# Tuning a nanobody against Pedobacter DinB

The target is the damage-inducible protein DinB from Pedobacter sp.: MPNLFSNQYQLIQESRSVVLDFLETTVKTDIVTPVSAYRAKTISSMLVHITNVYFQWIGNFGLQQQIELFDDYSITQIQMIRSMFEEVDSLVEIFIERYGAHPEHVMAGMISGQGRVDTTVTSLFTHVITHEFHHKGQIMSMMRLIGYIPPDADIIRF

The starting binder is a nanobody: QVQLVESGGGLVQPGGSLRLSCVDSRSISDIFSMNWYRQAPGKERELVAALFPLIGGLYADSVKGRFTISRDNAKNTVYLQMRDLKPEDTAVYYCNLKFRGGRPSDPWGQGTQVTVSS

Co-folded model of the target and the binder:
């Protein structure tokens, strides 16, 4: 049986897939439309931001890698954004493999822009998945503001 | 069927260097990552390095700063450059491709032996 982190991450991926599918089939090139209520950010820039937070926290902090983050506006094609999330998924899988049996294991280190951080495996994992859902909510709002009716992308969907 | 051929192993003294090669004779699309694993006697196979198209190389803690994964697309070859080798690096090294979607990875090949001994 997969551990709790693996089961939770699968649920996150399923919700993300609903959003990415809708963006690909319906929103299309409007993912680069600036949304004034969000300081002219774009849906694509929010998605890249989500991946960068995974790269930084899971990859660089959690797995002690040296991943160069992407400029939020450097990737605007949905197929490339999917590829970024596939690489995020691999990092998360490696992280869960290494640490998933040790949820209270303490992690400490430096992270750019935050300084020194002391945390646990559970807190780090929870941080990145809830950060994704926070910005997913903003993306859903951005879709409405530019004229789309977003799909139901909750964990439990009707 | 073996479709990846590893080479470049050998006997080396501590502190030495080796470069492993992995040649893929197939024309393959849909490759997600290119990986090097190792298996020491009595131990489980472990991931040593992975090369991803967007974020580049990832490395096991035990080899960071000493090993570098790379690819030569013209030759369909993945390399593992190993420097500052240590006795604990002694193992059979295997390369492996991970594919997008549900396509299973190839069966493990023979690998290439690396022995680090004084």
């Amino acid at each position: 049986m997969p551990n709790l982190f693996s089961n939770q991450y699968q649920l996150i991926q399923e919700s993300r897939s609903v959003v990415l599918d809708f963006l690909e089939t319906t929103v299309k090139t409007d993912i680069v439309t600036p949304v004034s209520a969000y300081r002219a950010k774009t849906i694509s820039s929010m998605l890249v931001h989500i991946t960068n937070v995974y790269f930084q926290w899971i990859g660089n902090f959690g797995l002690q890698q040296q991943i160069e983050l992407f400029d939020d506006y450097s990737i605007t094609q949905i197929q490339m954004i999917r590829s970024m999330f596939e690489e995020v998924d691999s990092l998360v899988e490696i992280f869960i493999e290494r640490y998933g049996a040790h949820p209270e294991h303490v992690m400490a280190g430096m992270i750019s822009g935050q300084g020194r951080v002391d945390t646990t495996v559970t807190s780090l994992f929870t941080h990145v998945i809830t950060h994704e859902f926070h910005h997913k909510g903003q993306i859903m709002s951005m879709m409405r503001l530019i004229g789309y009716i977003p799909p139901d992308a909750d964990i439990i969907r009707f | 069927q073996v479709q990846l051929v590893e080479s470049g192993g050998g006997l080396v003294q501590p502190g030495g260097s080796l470069r492993l090669s992995c040649v893929d004779s197939r024309s393959i699309s849909d490759i997600f990552s290119m990986n090097w694993y190792r298996q020491a006697p009595g131990k489980e196979r472990e991931l040593v390095a992975a090369l991803f198209p967007l974020i580049g190389g990832l490395y096991a803690d035990s080899v960071k700063g000493r090993f570098t994964i790379s690819r030569d697309n013209a030759k369909n070859t993945v390399y593992l450059q190993m420097r500052d080798l240590k006795p604990e690096d002694t193992a059979v090294y295997y390369c492996n491709l991970k594919f997008r979607g549900g396509r299973p990875s190839d069966p493990w090949g023979q690998g290439t032996q690396v022995t680090v001994s004084s």

The site is mostly helical. DinB offers the acidic E86 and E87 beside S83 and S90, hydrophobic residues including F55, M84, L91 and I94, and a loop carrying Q64, Q65, I67 and F70. Numbering runs sequentially along each chain, with no antibody scheme.

At the start, the nanobody's CDR2 loop lays F52, L54, I55 and L58 on this surface. F32 in CDR1 rests against the two glutamates, and R100 in CDR3 forms a salt bridge with target E86. None of these binders has been made or tested, so all structures and binding effects are predictions. Each design is built on the running best and compared with it.

1. What does R100L do in CDR3? It is predicted to impair binding. The arginine pairs its positive charge with target E86, whereas leucine only grazes that residue. In this setting, the salt bridge seems to be lost with little in return, and the starting design remains the running best.

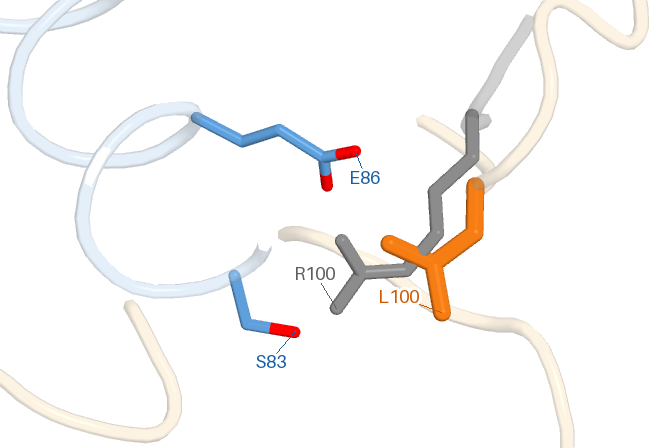
R100L beside target S83 and E86, with the old side chain in gray, the new one in orange and target residues in blue. These views use one predicted model apiece and draw its polar contacts as dashes; the text goes by what most predictions agree on, which may be fewer bonds.

2. How does F52Y, which adds a hydroxyl to a CDR2 ring, fare? Predicted affinity is far lower. The phenylalanine lies against target E87 and S90, and with tyrosine the nanobody cannot be placed reliably on DinB. The hydroxyl may lack room or a hydrogen-bond partner, though there are no dependable new contacts to confirm this.

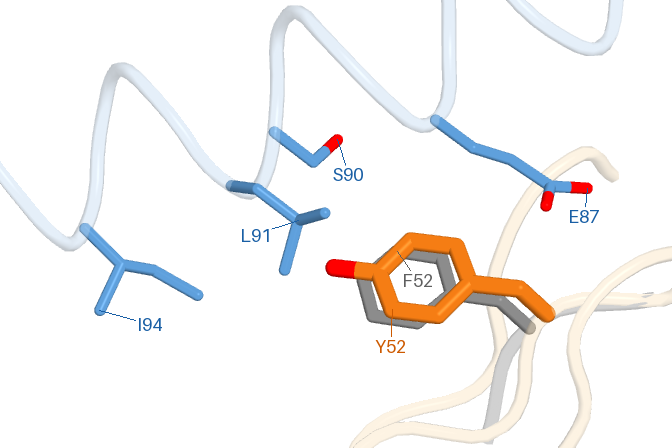
F52Y with target E87, S90, L91 and I94.

3. What about L54N/I55V/R100K, spanning CDR2 and CDR3? This design is expected to be a much weaker binder. Binder L54 covers target S83, M84 and E87, binder I55 meets target F55, I67, E87 and L91, and both make backbone hydrogen bonds to E87. The variant's position is uncertain. A polar asparagine and a smaller valine could erode the packing, and lysine could alter the salt bridge to target E86, but these effects cannot be separated.

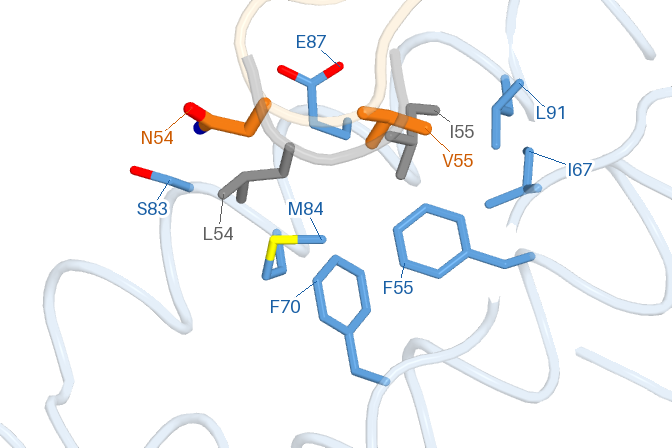
L54N and I55V among target F55, I67, F70, S83, M84, E87 and L91.

4. How does the interface respond to a small polar residue, F52S? The change is predicted to diminish binding sharply. Serine removes the ring that covers target E87 and S90, and no trustworthy binding mode emerges. Together with the tyrosine result, this suggests that the position wants a sizable side chain without a polar tip.

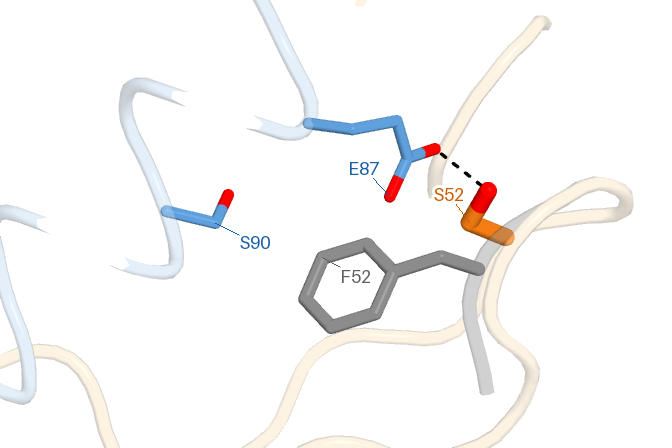
F52S next to target E87 and S90.

5. What comes of F32Q/L54G/K98V, one change in each CDR? Predicted affinity is much lower. The binder gives up the ring that meets target E86, E87 and S90, along with the leucine that reaches target S83 and M84. Its K98 has no consistent contact to lose. Reduced hydrophobic packing is a plausible cause, but the modelled complex is unreliable and no single change can be blamed.

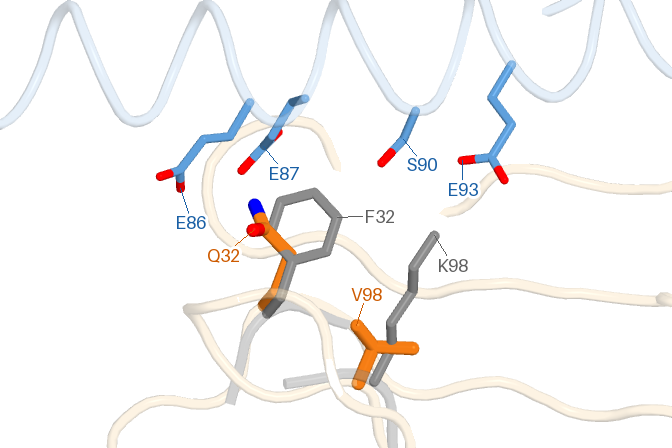
F32Q and K98V laid onto the earlier design's pose, with target E86, E87, S90 and E93.

6. Where does F32L/R100F/P104G, in CDR1 and CDR3, lead? It is predicted to improve binding, and all three changes enter the running best. Binder L32 keeps target E86 and E87 while letting go of S90, and binder F100 trades the salt bridge for packing against target S83 and E86. Position 104 makes no lasting contact before or after, while framework L47 now meets target I94. Credit belongs to the set, though it illustrates that a glutamate's methylene groups offer a surface for nonpolar side chains.

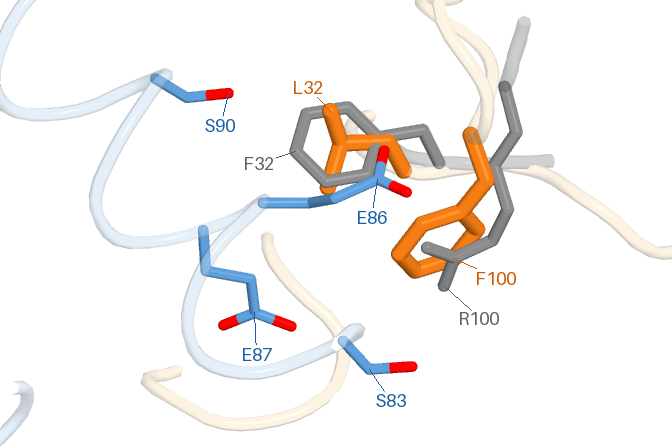
F32L and R100F against target S83, E86, E87 and S90.

7. What if that new ring becomes a leucine, F100L? Predicted affinity is higher, and the change is carried forward. Leucine still rests on target E86 but no longer on S83, so the contacts alone do not explain the gain. The same residue only grazes E86 in design 1, where it compares poorly with arginine. Here it replaces phenylalanine, and the changes at binder positions 32 and 104 may help it sit differently.

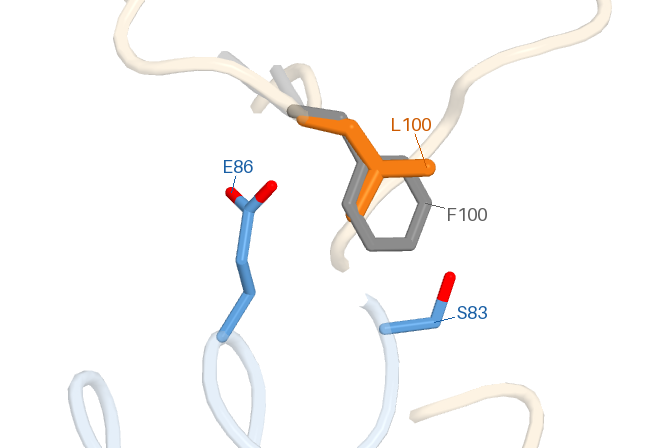
F100L beside target S83 and E86.

8. Does L54V, one hydrophobic CDR2 residue for another, make a difference? It is predicted to impair binding severely. Valine keeps both the packing and the backbone hydrogen bond with target E87, and picks up target F70, but it loses S83 and M84. The shorter side chain apparently cannot reach a stretch of helix that matters.

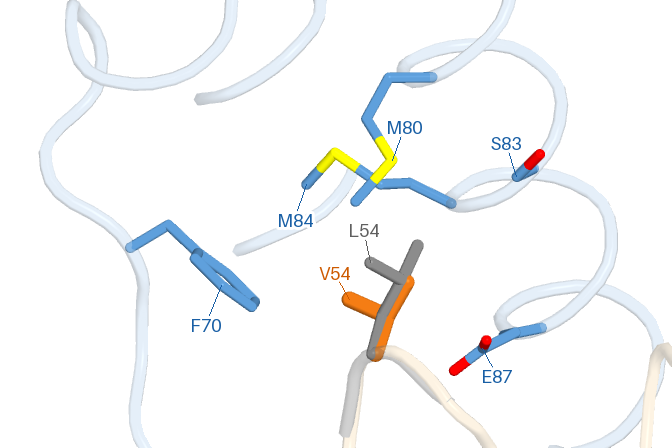
L54V with target F70, M80, S83, M84 and E87.

9. What is the effect of L58Q, further along CDR2? The result is expected to be a far weaker binder. Leucine sits against target Q65 and L91, while the glutamine variant has no convincing placement. An amide could in principle hydrogen-bond to Q65, but it is probably a poor neighbor for the hydrophobic L91.

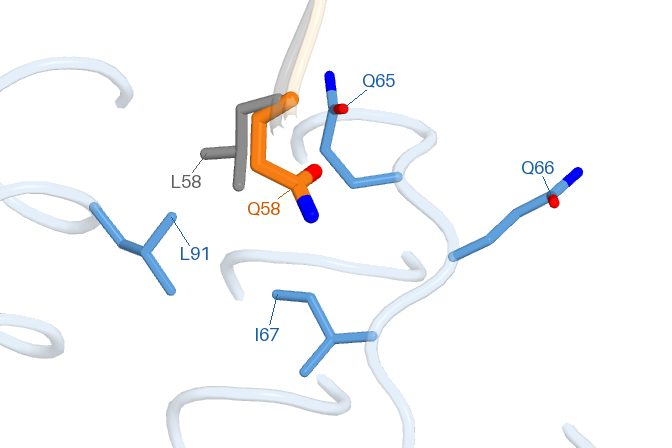
L58Q laid onto the earlier design's pose, near target Q65, Q66, I67 and L91.

10. How does L32S play out in CDR1? Predicted affinity is far lower. Where leucine presses against target E86 and E87, serine merely brushes them and S90. Although this patch is polar, covering it seems to take more nonpolar bulk than serine has.

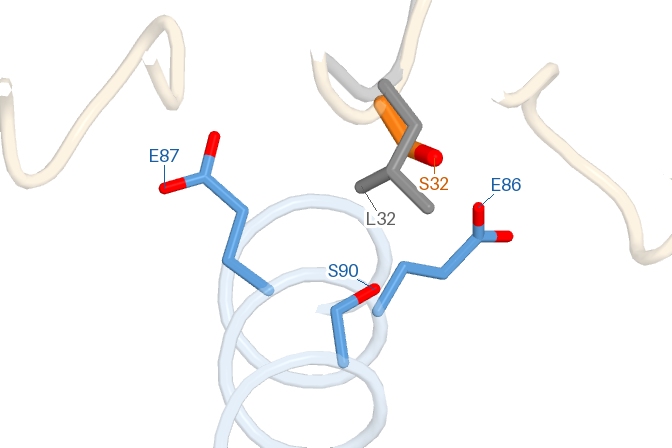
L32S facing target E86, E87 and S90.

11. What happens with L54G/L58I/G102S? The combination is predicted to diminish binding greatly. Beforehand, binder L54 covers target S83, M84 and E87, binder L58 meets target Q65 and L91, and binder G102 skims target E86. Afterward, the complex is too uncertain to read. Given the valine result, removing the side chain at 54 is a reasonable suspect, though this design does not isolate it.

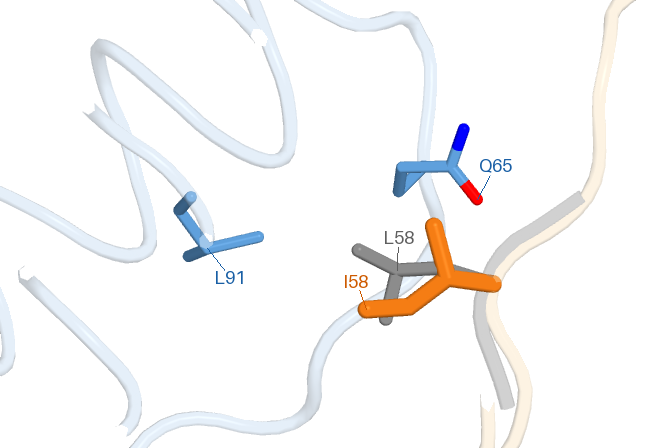
L58I laid onto the earlier design's pose, with target Q65 and L91.

12. And what does L58I do alone? It is predicted to boost binding, and it joins the running best. Isoleucine retains target Q65 and L91 and adds I67. It is the same size as leucine but branches closer to the backbone, a shape that seems to fit better between the target's loop and helix. This also suggests that the loss in design 11 involves the accompanying changes.

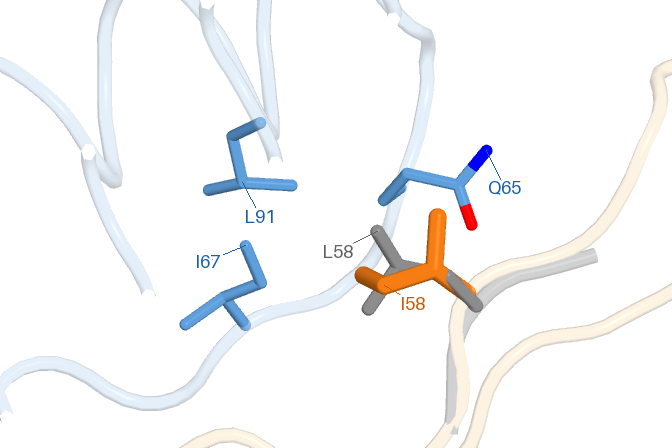
L58I against target Q65, I67 and L91.

13. What follows from adding a side chain in CDR3 with G101L? Predicted affinity is lower. The glycine's backbone hydrogen-bonds to target E86, and leucine exchanges that bond for a glancing touch. Glycine can adopt backbone angles that other residues resist, which may be what lets the loop make the bond.

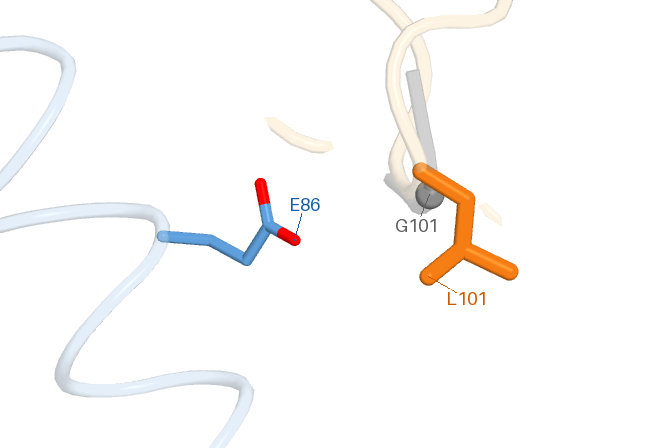
G101L beside target E86.

14. How does F52S/I55V/G101T compare? It is expected to be a much weaker binder. The changes remove the ring on target E87 and S90, shorten the side chain against target F55, I67 and L91, and replace the glycine bonded to target E86. No reliable arrangement is found for the variant. F52S alone brings a large predicted loss in design 4 and could be enough here, so the roles of the other two stay open.

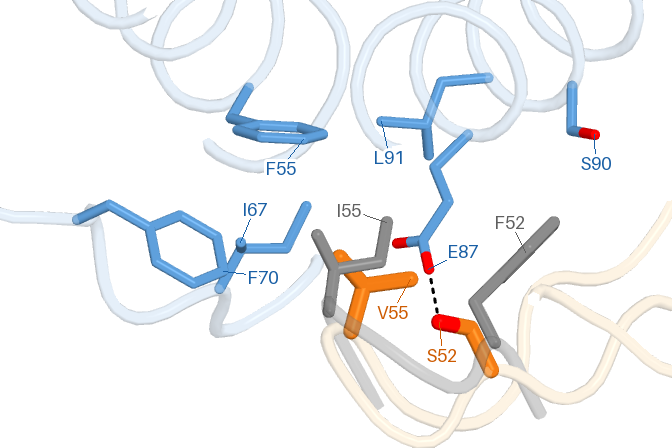
F52S and I55V among target F55, I67, F70, E87, S90 and L91.

15. What does L32K, a positive charge beside the target's glutamates, bring? It is predicted to impair binding. Lysine forms no salt bridge, and leucine's packing on target E86 and E87 gives way to faint contact with E86 and S90. Binder G101 also loses its backbone hydrogen bond to E86. A nearby opposite charge appears to be no substitute for a close fit.

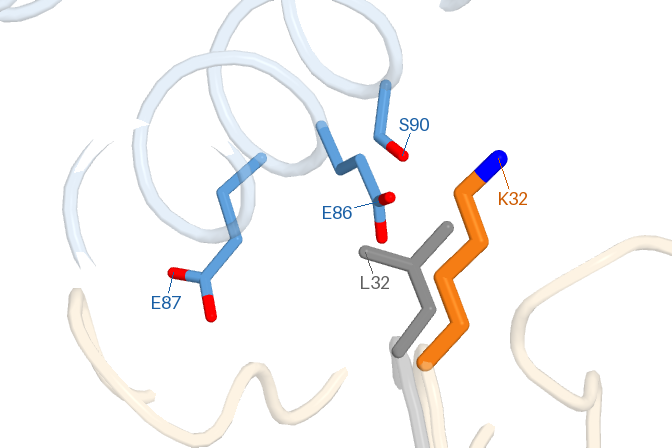
L32K near target E86, E87 and S90.

16. What about two histidines and a methionine, L32H/I58M/L100H? Predicted affinity is much lower. Binder H32 keeps target E86 and hydrogen-bonds to S90, but loses E87. Binder H100 lies against target S83 and E86 and hydrogen-bonds to the latter. Binder M58 keeps target Q65 but swaps I67 and L91 for I94, while binder I55 gains target F70. The new bonds may fail to repay the lost packing and the cost of taking polar groups out of water, though each change's share is unknown.

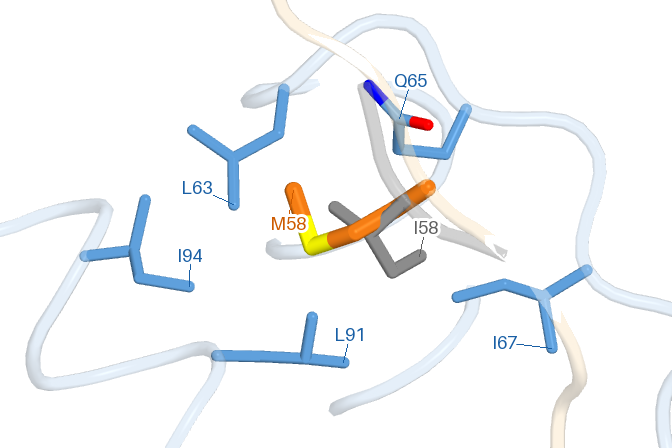
I58M with target L63, Q65, I67, L91 and I94.

17. How does a larger CDR2 side chain, L54F, fare? Predicted affinity is essentially unchanged, so the running best keeps leucine. Phenylalanine preserves the contacts with target S83, M84 and E87, including the backbone hydrogen bond, and extends to F70, I75 and M80. Meanwhile, binder K64 comes close to the like-charged target R98. That repulsion might offset the wider packing, or the extra surface may simply add little.

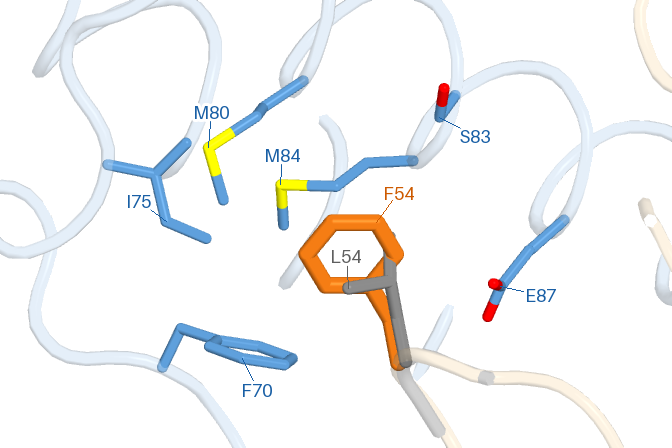
L54F among target F70, I75, M80, S83, M84 and E87.

The best design overall is design 12, which carries F32L/L58I/R100L/P104G and has far higher predicted affinity than the starting nanobody.

Its sequence is: QVQLVESGGGLVQPGGSLRLSCVDSRSISDILSMNWYRQAPGKERELVAALFPLIGGIYADSVKGRFTISRDNAKNTVYLQMRDLKPEDTAVYYCNLKFLGGRGSDPWGQGTQVTVSS

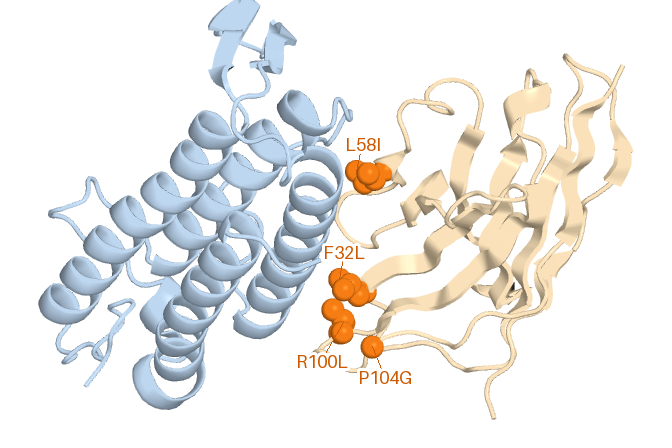
The final complex, with DinB in pale blue, the nanobody in pale orange and the side chains that differ from the start as orange spheres.

Against this site, the predictions favor a hydrophobic CDR2 with closely matched shapes. Binder position 52 prefers phenylalanine over target E87 and S90. Position 54 needs enough reach for target S83 and M84, which leucine and phenylalanine both supply. Isoleucines at 55 and 58 share target I67 and L91, although only the one at 58 is examined in isolation.

Around target E86, the favored combination is leucine at binder positions 32 and 100, with glycine at 101 providing a backbone hydrogen bond. Further backbone bonds run from binder L54 and I55 to target E87, and from binder Y59 to target Q65. The framework completes the modelled interface, with its L47 against target I94, its D61 in a salt bridge with target R98, and its K64 bonded to the backbone of target Q64.

The predictions argue against serine or tyrosine at binder position 52, valine at 54, glutamine at 58, serine or lysine at 32, and leucine at 101. Despite the acidic residues at the center of this site, they favor covering it with well-fitting nonpolar side chains and leaving most of the hydrogen bonding to the binder's backbone.